# Designing a nanobody against a GIY-YIG nuclease family protein

The starting design was a nanobody (VHH) that sat against its target, a GIY-YIG nuclease family protein from Bacillaceae, using its framework as well as its CDR loops. Nothing here was measured: structures and binding effects alike were computed.

Target sequence: MYGWLVTDAMIKSSDVGKKGWRTGLPDRGIYRFYNSDGELLYIGWSTVLLERILEHIRGRSSNSKEFHHEISTILITAAKNFDNVFKYNKNVDDVEKLMVRALNPKYNKVFKKGYSNKRKPWK

Starting design: QVQLVESGGGLVQAGGSLRLSCAASGFTISSASNYWYRQAPGKEREWVAAIFRRGGEKRYADSVKGRFTISRDNAKNTVYLQMNSLKPEDTAVYYCNVLNFEGIVPLEEYWGQGTQVTVSA

The two are predicted to dock like this:
Amino acid sequence: MYGWLVTDAMIKSSDVGKKGWRTGLPDRGIYRFYNSDGELLYIGWSTVLLERILEHIRGRSSNSKEFHHEISTILITAAKNFDNVFKYNKNVDDVEKLMVRALNPKYNKVFKKGYSNKRKPWK
Amino acid sequence: QVQLVESGGGLVQAGGSLRLSCAASGFTISSASNYWYRQAPGKEREWVAAIFRRGGEKRYADSVKGRFTISRDNAKNTVYLQMNSLKPEDTAVYYCNVLNFEGIVPLEEYWGQGTQVTVSA
Repeated sequence: MYGWLVTDAMIKSSDVGKKGWRTGLPDRGIYRFYNSDGELLYIGWSTVLLERILEHIRGRSSNSKEFHHEISTILITAAKNFDNVFKYNKNVDDVEKLMVRALNPKYNKVFKKGYSNKRKPWK
Repeated sequence: QVQLVESGGGLVQAGGSLRLSCAASGFTISSASNYWYRQAPGKEREWVAAIFRRGGEKRYADSVKGRFTISRDNAKNTVYLQMNSLKPEDTAVYYCNVLNFEGIVPLEEYWGQGTQVTVSA
């Protein structure tokens, strides 16, 4: 099957941080943030995925400080399913770069065409 | 049950036109956002166009601006990608992607199986 992005979980931003919200969710992989209009806002990768999502939602990440209130829906792709999509390159930074270039999220600045910022890629 | 059926691909000469369709059942297309992506052999998948659920705002990749138009027909529950002035570089499998954020059915992401577009010189 050639579904390029497997969605392993879909959660609402309003559910993040509630009792038991982590149950059954992958903790390593790619997350995608969408607003209530279905616009893709941001893509990130993390080895502590659920903590990273919590930081974004609570406004504790500099990478999402200006838009974290816009986040409505979170899609998660577990790391194991991500390897199947990018069988030629298993480097995490290369996979995140590929995703940002392919999907063109609104707020990712690094990895886009014409990027010249010297800061490290974010997680 | 939600289904998503792409159609309208084919072989066309450069400068020609095709209209791709992404027909949805099991949810209302105006309540979802729709993305078109494409992937040429040996290349990475790339975003082509989007239409958002409320307001129907549209976005296009720079490589297709002015040539491609995304639209929605609510009566047919279908999103279209009108592709004009086609170039050999547009040759790819085109994928419809739908994100349904509201309604009685579960909120989910769907991908179509793809439709081949081949543009000959």

Numbering is sequential along each chain, not an antibody scheme. The binder's CDR1 (S33, Y35) and CDR2 (F52, R53, R54) gathered around the target loop from S36 to L40. In CDR3, L99 and F101 covered target strand residues around Y34, while E109 paired with target R32. Framework residues Y37, E44 and W47 met the target between L98 and N104, and binder R45 and W111 lay against target W4.

Each step mutated the working design, meaning the best binder so far.

## Step 1. Positions 35 and 109

The mutations were Y to D at position 35 and E to K at position 109. Y35 had hydrogen-bonded to the backbone of target G38 and L40; E109 had engaged target T7, R32 and L75.

Together they were predicted to weaken binding greatly. The variant could not be placed reliably, but lysine facing positive target R32 plausibly turned a salt bridge into repulsion.

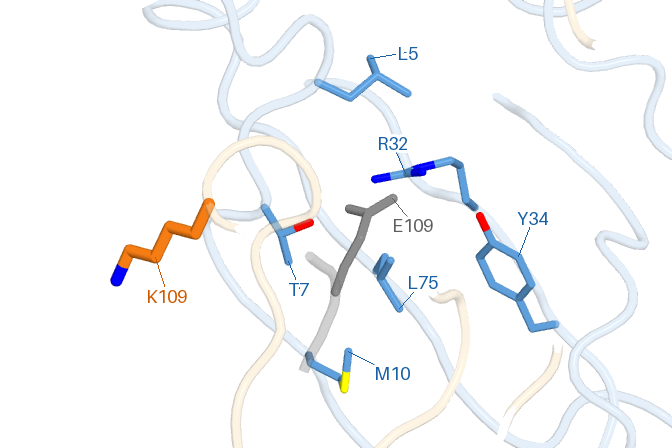
E to K at position 109, overlaid on the earlier pose near target T7, R32 and L75, with the old side chain gray, the new orange and target residues blue. The close-ups each come from a single predicted structure, whose polar contacts are dashed; the text goes by what most predictions agree on, which may be fewer bonds.

## Step 2. Positions 52 and 53

CDR2 received F to Y at position 52 and R to T at position 53. F52 had rested on target G38 and E39, and R53 had hydrogen-bonded to the backbone of target S36 and D37.

Predicted binding weakened sharply, with no dependable pose. An added hydroxyl or a short, branched threonine may have disturbed the fit against this loop.

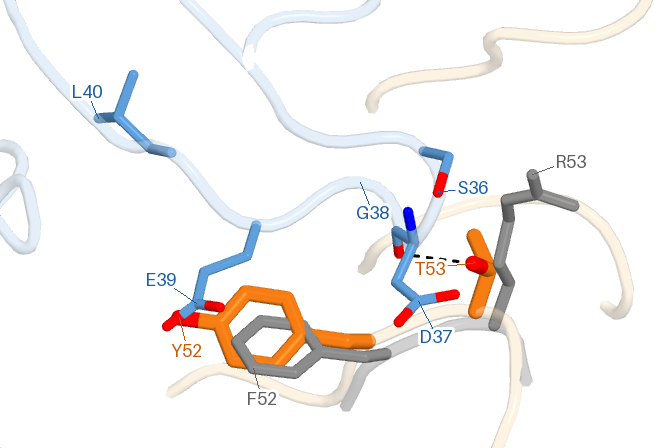
F to Y at position 52 and R to T at position 53, beside target S36 to L40.

## Step 3. Positions 53, 101 and 109

This step combined R to H at position 53, F to W at position 101 and E to V at position 109. On the target, R53 had touched S36 and D37; F101 had covered Y34, G38 and T73; and E109 had paired with R32.

The set was predicted to weaken binding severely, and its placement was uncertain. Valine cannot form a salt bridge, though the other mutations may also have contributed.

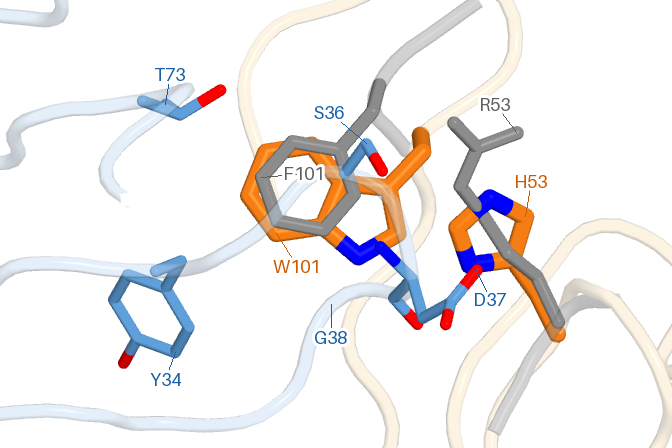
F to W at position 101 and R to H at position 53, near target Y34, D37 and T73.

## Step 4. Positions 105 and 108

CDR3 received V to Y at position 105 and E to W at position 108. V105 had lacked a lasting contact, and E108 had only grazed target M10.

The pair was predicted to strengthen binding and entered the working design. Y105 lay against target K12, and W108 against target T7 and M10. The large rings probably covered unused surface, although their separate contributions remained unknown.

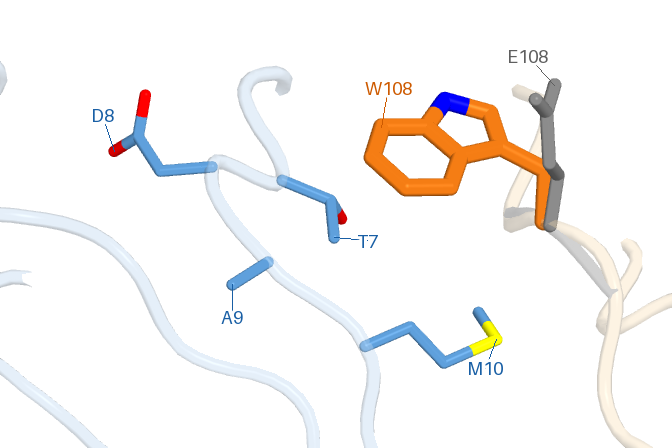
E to W at position 108, near target T7 and M10.

## Step 5. Positions 35, 54 and 101

Next came Y to L at position 35, R to H at position 54 and F to S at position 101. Y35 had bonded to target G38 and L40, R54 to target S36 and D37, and F101 had touched target G38.

Modelled binding weakened greatly, leaving no trustworthy pose. Shortening these side chains may have loosened the hold on the loop they all met.

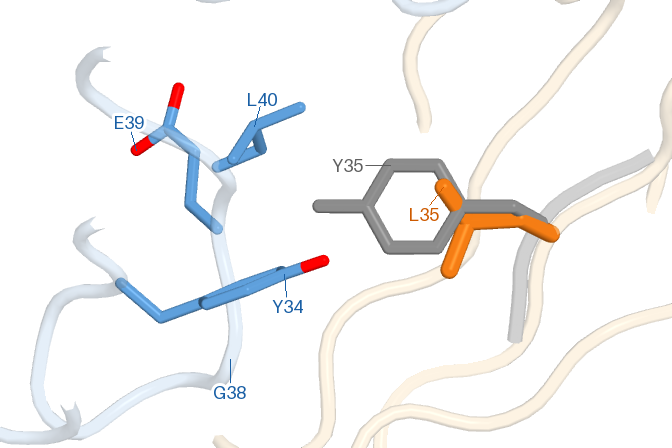
Y to L at position 35, overlaid on the earlier pose near target G38 and L40.

## Step 6. Positions 52, 107 and 108

The mutations were F to K at position 52, L to W at position 107 and W to N at position 108. F52 had contacted target D37 and E39, L107 had brushed target M10, and W108 had covered target T7 and M10.

Much weaker binding was predicted, without a reliable placement. Lost aromatic packing may have outweighed any attraction between lysine and the acidic loop.

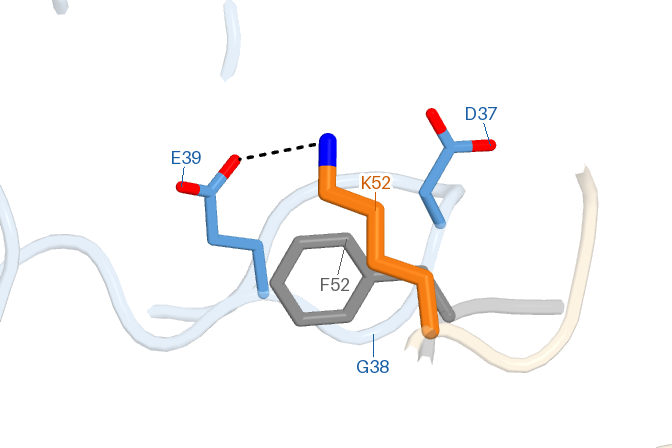
F to K at position 52, beside target D37, G38 and E39.

## Step 7. Position 106

The sole mutation was P to I at position 106, where proline had touched target M10 and T73.

It was predicted to strengthen binding and was kept. I106 retained those contacts, reached target Y34 and made a backbone hydrogen bond to target T73. Unlike proline, isoleucine has a backbone NH, which probably helped alongside its hydrophobic side chain. Elsewhere, binder S33 switched its hydrogen bond from target G38 to D37, and binder R53 lost its backbone bond to D37.

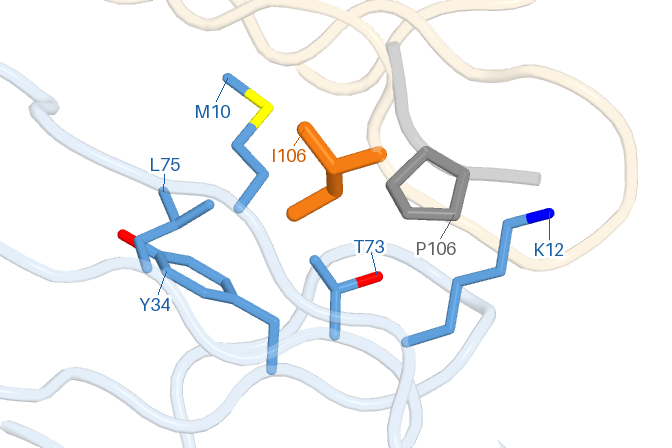
P to I at position 106, near target M10, Y34 and T73.

## Step 8. Positions 33, 105 and 110

This step joined S to K at position 33, Y to H at position 105 and Y to W at position 110. S33 had bonded to target D37, Y105 had met target K12, S14 and S72, and Y110 had skimmed target M1.

The combination was predicted to weaken binding greatly. No credible pose emerged, so contacts could not explain the loss.

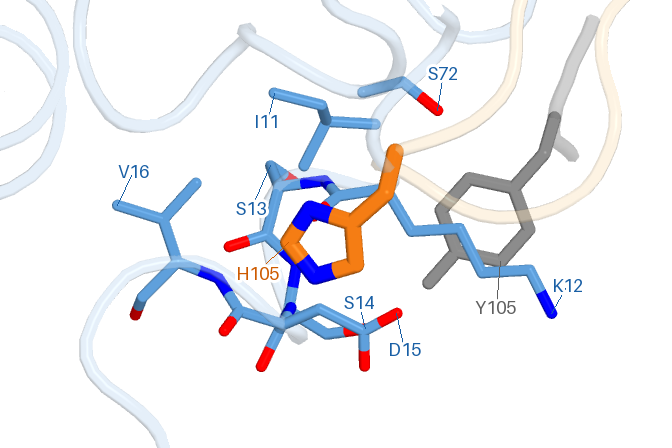
Y to H at position 105, overlaid on the earlier pose near target K12, S14 and S72.

## Step 9. Position 54

The mutation was R to Y at position 54. Arginine had hydrogen-bonded to target S36 and formed a salt bridge with target D37.

This alone weakened predicted binding drastically and left the pose uncertain. A bulky, neutral ring probably suited the acidic loop less than a flexible, positive side chain.

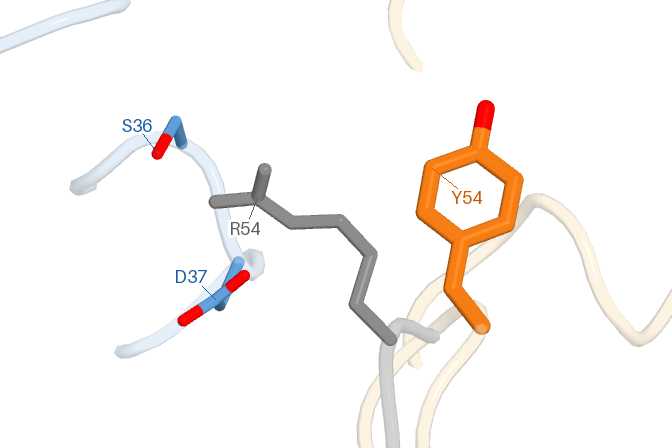
R to Y at position 54, overlaid on the earlier pose near target S36 and D37.

## Step 10. Positions 52, 53 and 105

The variant carried F to L at position 52, R to P at position 53 and Y to S at position 105. F52 had touched target G38 and E39, R53 target S36, and Y105 target K12, S14 and S72.

Computed binding weakened steeply, with no secure placement. Proline may have distorted CDR2, while leucine and serine offered less packing surface.

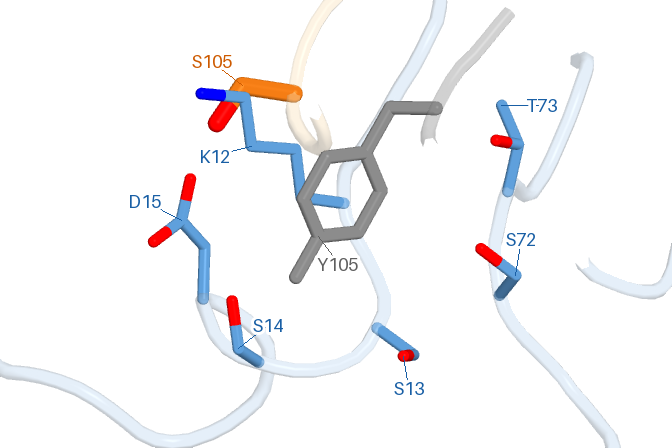
Y to S at position 105, overlaid on the earlier pose near target K12, S14 and S72.

## Step 11. Position 109

This step made E to F at position 109. Glutamate had hydrogen-bonded to target T7, formed a salt bridge with target R32 and leaned on target L75.

The mutation was predicted to weaken binding greatly. Its pose was unreliable, but phenylalanine supplies neither polar interaction, suggesting that charge mattered more than hydrophobic bulk here.

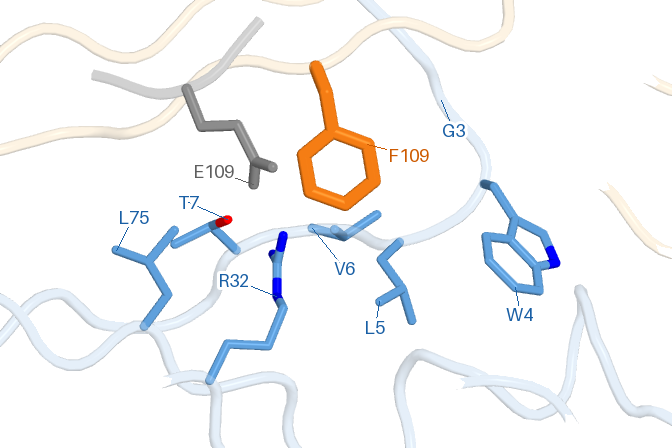
E to F at position 109, overlaid on the earlier pose near target T7, R32 and L75.

## Step 12. Positions 35, 104 and 105

The mutations were Y to D at position 35, I to Y at position 104 and Y to R at position 105. Y35 had bonded to target G38 and L40, I104 had met target S36 and S72, and Y105 target K12, S14 and S72.

Predicted binding was far weaker and the placement unresolved. Among several possible causes, aspartate is short and would bring negative charge toward an acidic loop.

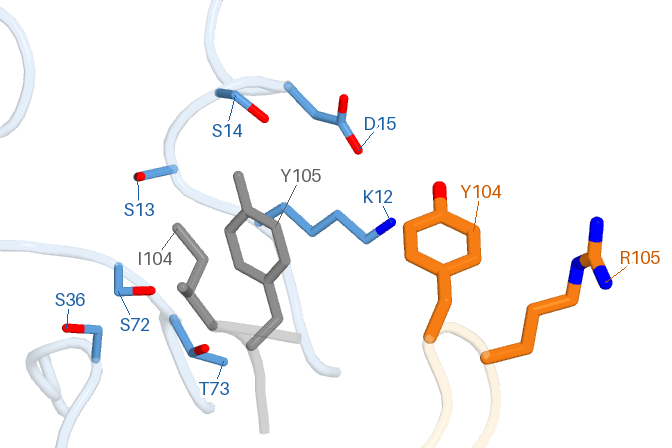
I to Y at position 104 and Y to R at position 105, overlaid on the earlier pose near target K12, S36 and S72.

## Step 13. Positions 105 and 106

CDR3 received Y to F at position 105 and I to K at position 106. Y105 had hydrogen-bonded to target S14 beside K12 and S72; I106 had nestled against target M10, Y34 and T73.

The pair was predicted to weaken binding. The binder shifted, F105 held no lasting contact, and K106 only grazed target D8. Losing the hydroxyl, putting charge on a largely hydrophobic patch, or both could explain this.

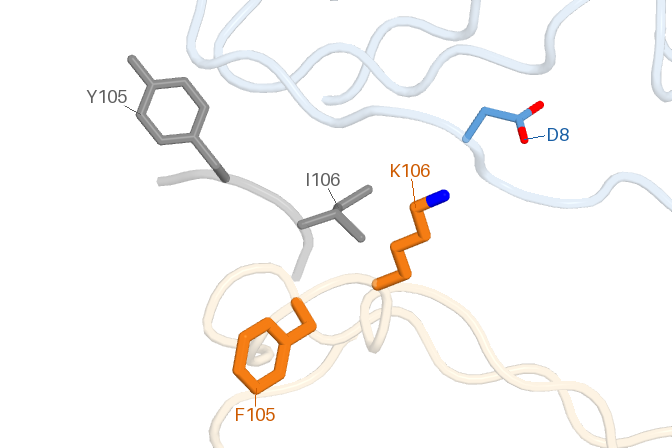
I to K at position 106 and Y to F at position 105, with target D8 and the old binder overlaid on the new pose.

## Step 14. Positions 100, 104 and 107

This step combined N to G at position 100, I to K at position 104 and L to T at position 107. N100 had lacked a stable contact, I104 had met target S36 and S72, and L107 had brushed target M10.

Predicted binding strengthened, and all three joined the working design. K104 kept the backbone hydrogen bond to target S72, while G100 and T107 gained no contacts. Binder F101 newly reached target D37, and binder I106 target L75, so the benefit may have come indirectly from CDR3 settling.

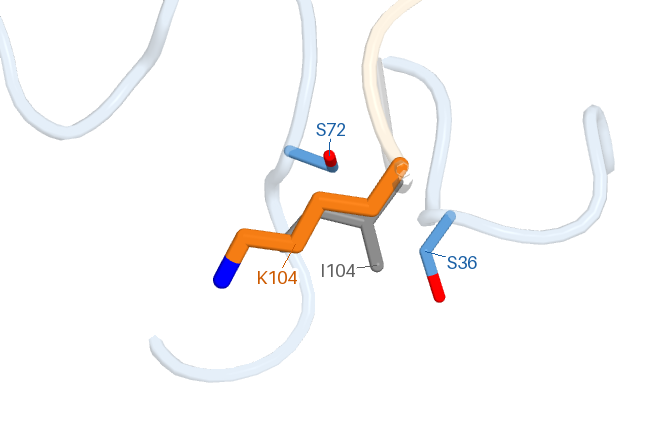
I to K at position 104, near target S36 and S72.

## Step 15. Position 54

The mutation was R to K at position 54, where arginine had bonded to target S36 and D37.

Predicted binding scarcely changed, and arginine stayed. Lysine rested against target D37 without the hydrogen bond or salt bridge, suggesting that a flexible, positive side chain nearby was enough.

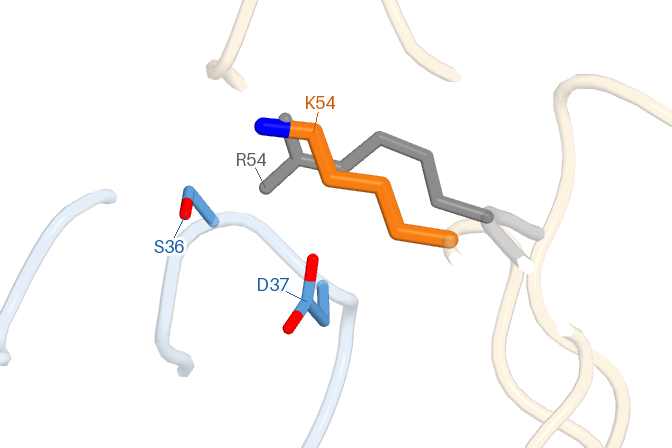
R to K at position 54, beside target S36 and D37.

## Step 16. Position 102

Next was E to A at position 102, which had made no persistent target contact.

Modelled binding held about level, and the mutation was not kept. Alanine also found no partner. Binder R54 lost its hydrogen bond to target S36, apparently at little cost.

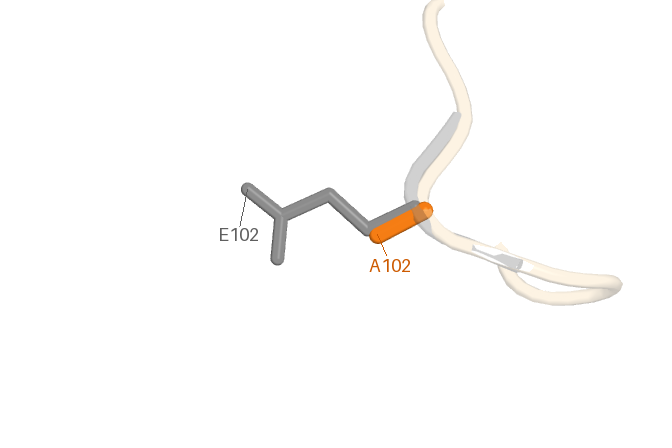
E to A at position 102, with no target residue close enough to draw.

## Step 17. Positions 57 and 102

This step paired E to R at position 57 with E to A at position 102. Neither glutamate had consistently touched the target.

Binding was predicted to stay much the same, so neither mutation was retained. A102 remained out of contact, while R57 formed a salt bridge with target E39. The cost of displacing water may have offset that attraction.

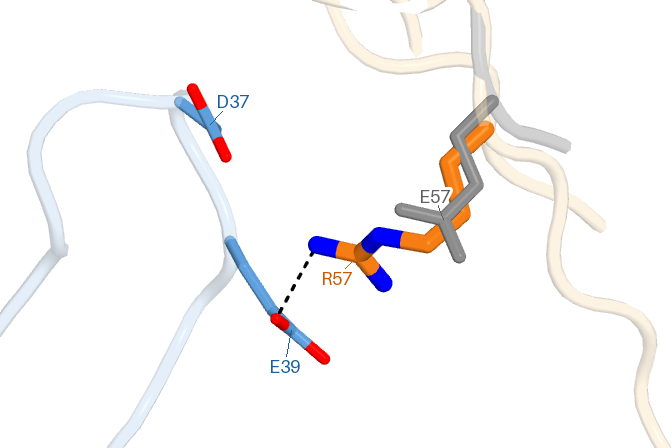
E to R at position 57, near target D37 and E39.

## Step 18. Positions 105 and 106

The mutations were Y to F at position 105 and I to S at position 106. Y105 had met target K12, S14 and S72, and I106 target M10, Y34, T73 and L75.

They were predicted to weaken binding greatly. In a shifted pose, F105 lay on target M10 and I11, S106 hardly reached M10, and binder R54 lost its bonds to target S36 and D37. Serine was probably too small and polar for this patch, though the missing tyrosine hydroxyl may also have mattered.

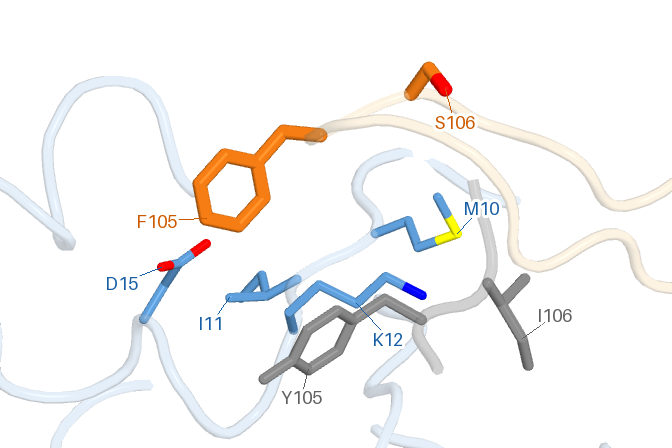
Y to F at position 105 and I to S at position 106, near target M10 and I11, with the old binder overlaid on the new pose.

## The resulting design and what the target favors

The best design came from step 14: QVQLVESGGGLVQAGGSLRLSCAASGFTISSASNYWYRQAPGKEREWVAAIFRRGGEKRYADSVKGRFTISRDNAKNTVYLQMNSLKPEDTAVYYCNVLGFEGKYITWEYWGQGTQVTVSA

It carried G100, K104, Y105, I106, T107 and W108, all in CDR3, and was predicted to bind far more strongly than the start, with a confidently modelled interface.

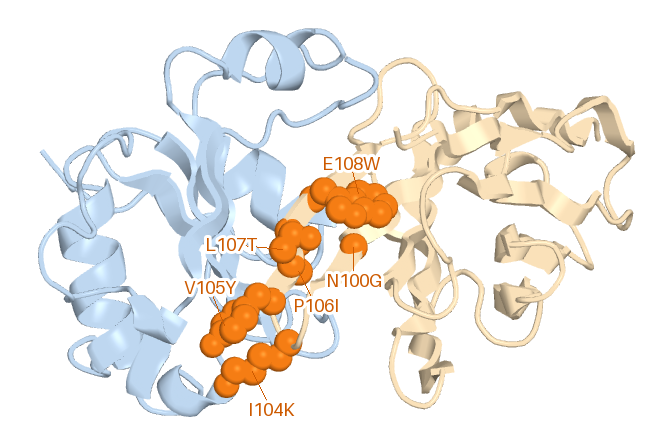
The final complex, with the target pale blue, the binder pale orange and side chains that differ from the start as orange spheres.

The predictions favored preserving the hold on the target's S36 to L40 loop, with arginine or lysine at binder position 54. Binder Y35, F52, R53 and F101 also appeared worth keeping, although they were only mutated in combinations. Opposite target R32, they favored glutamate at position 109. The framework contacts went untested.

In CDR3, they favored hydrophobic isoleucine at 106, with its backbone free to bond to target T73, and the aromatic pair Y105 and W108 near target K12 and M10. Trimming position 102, with or without a new salt bridge from 57, brought no predicted gain. The predictions argued against aromatic replacements at 54 and 109 and, less conclusively, against losing Y105 or putting a charged or small polar residue at 106.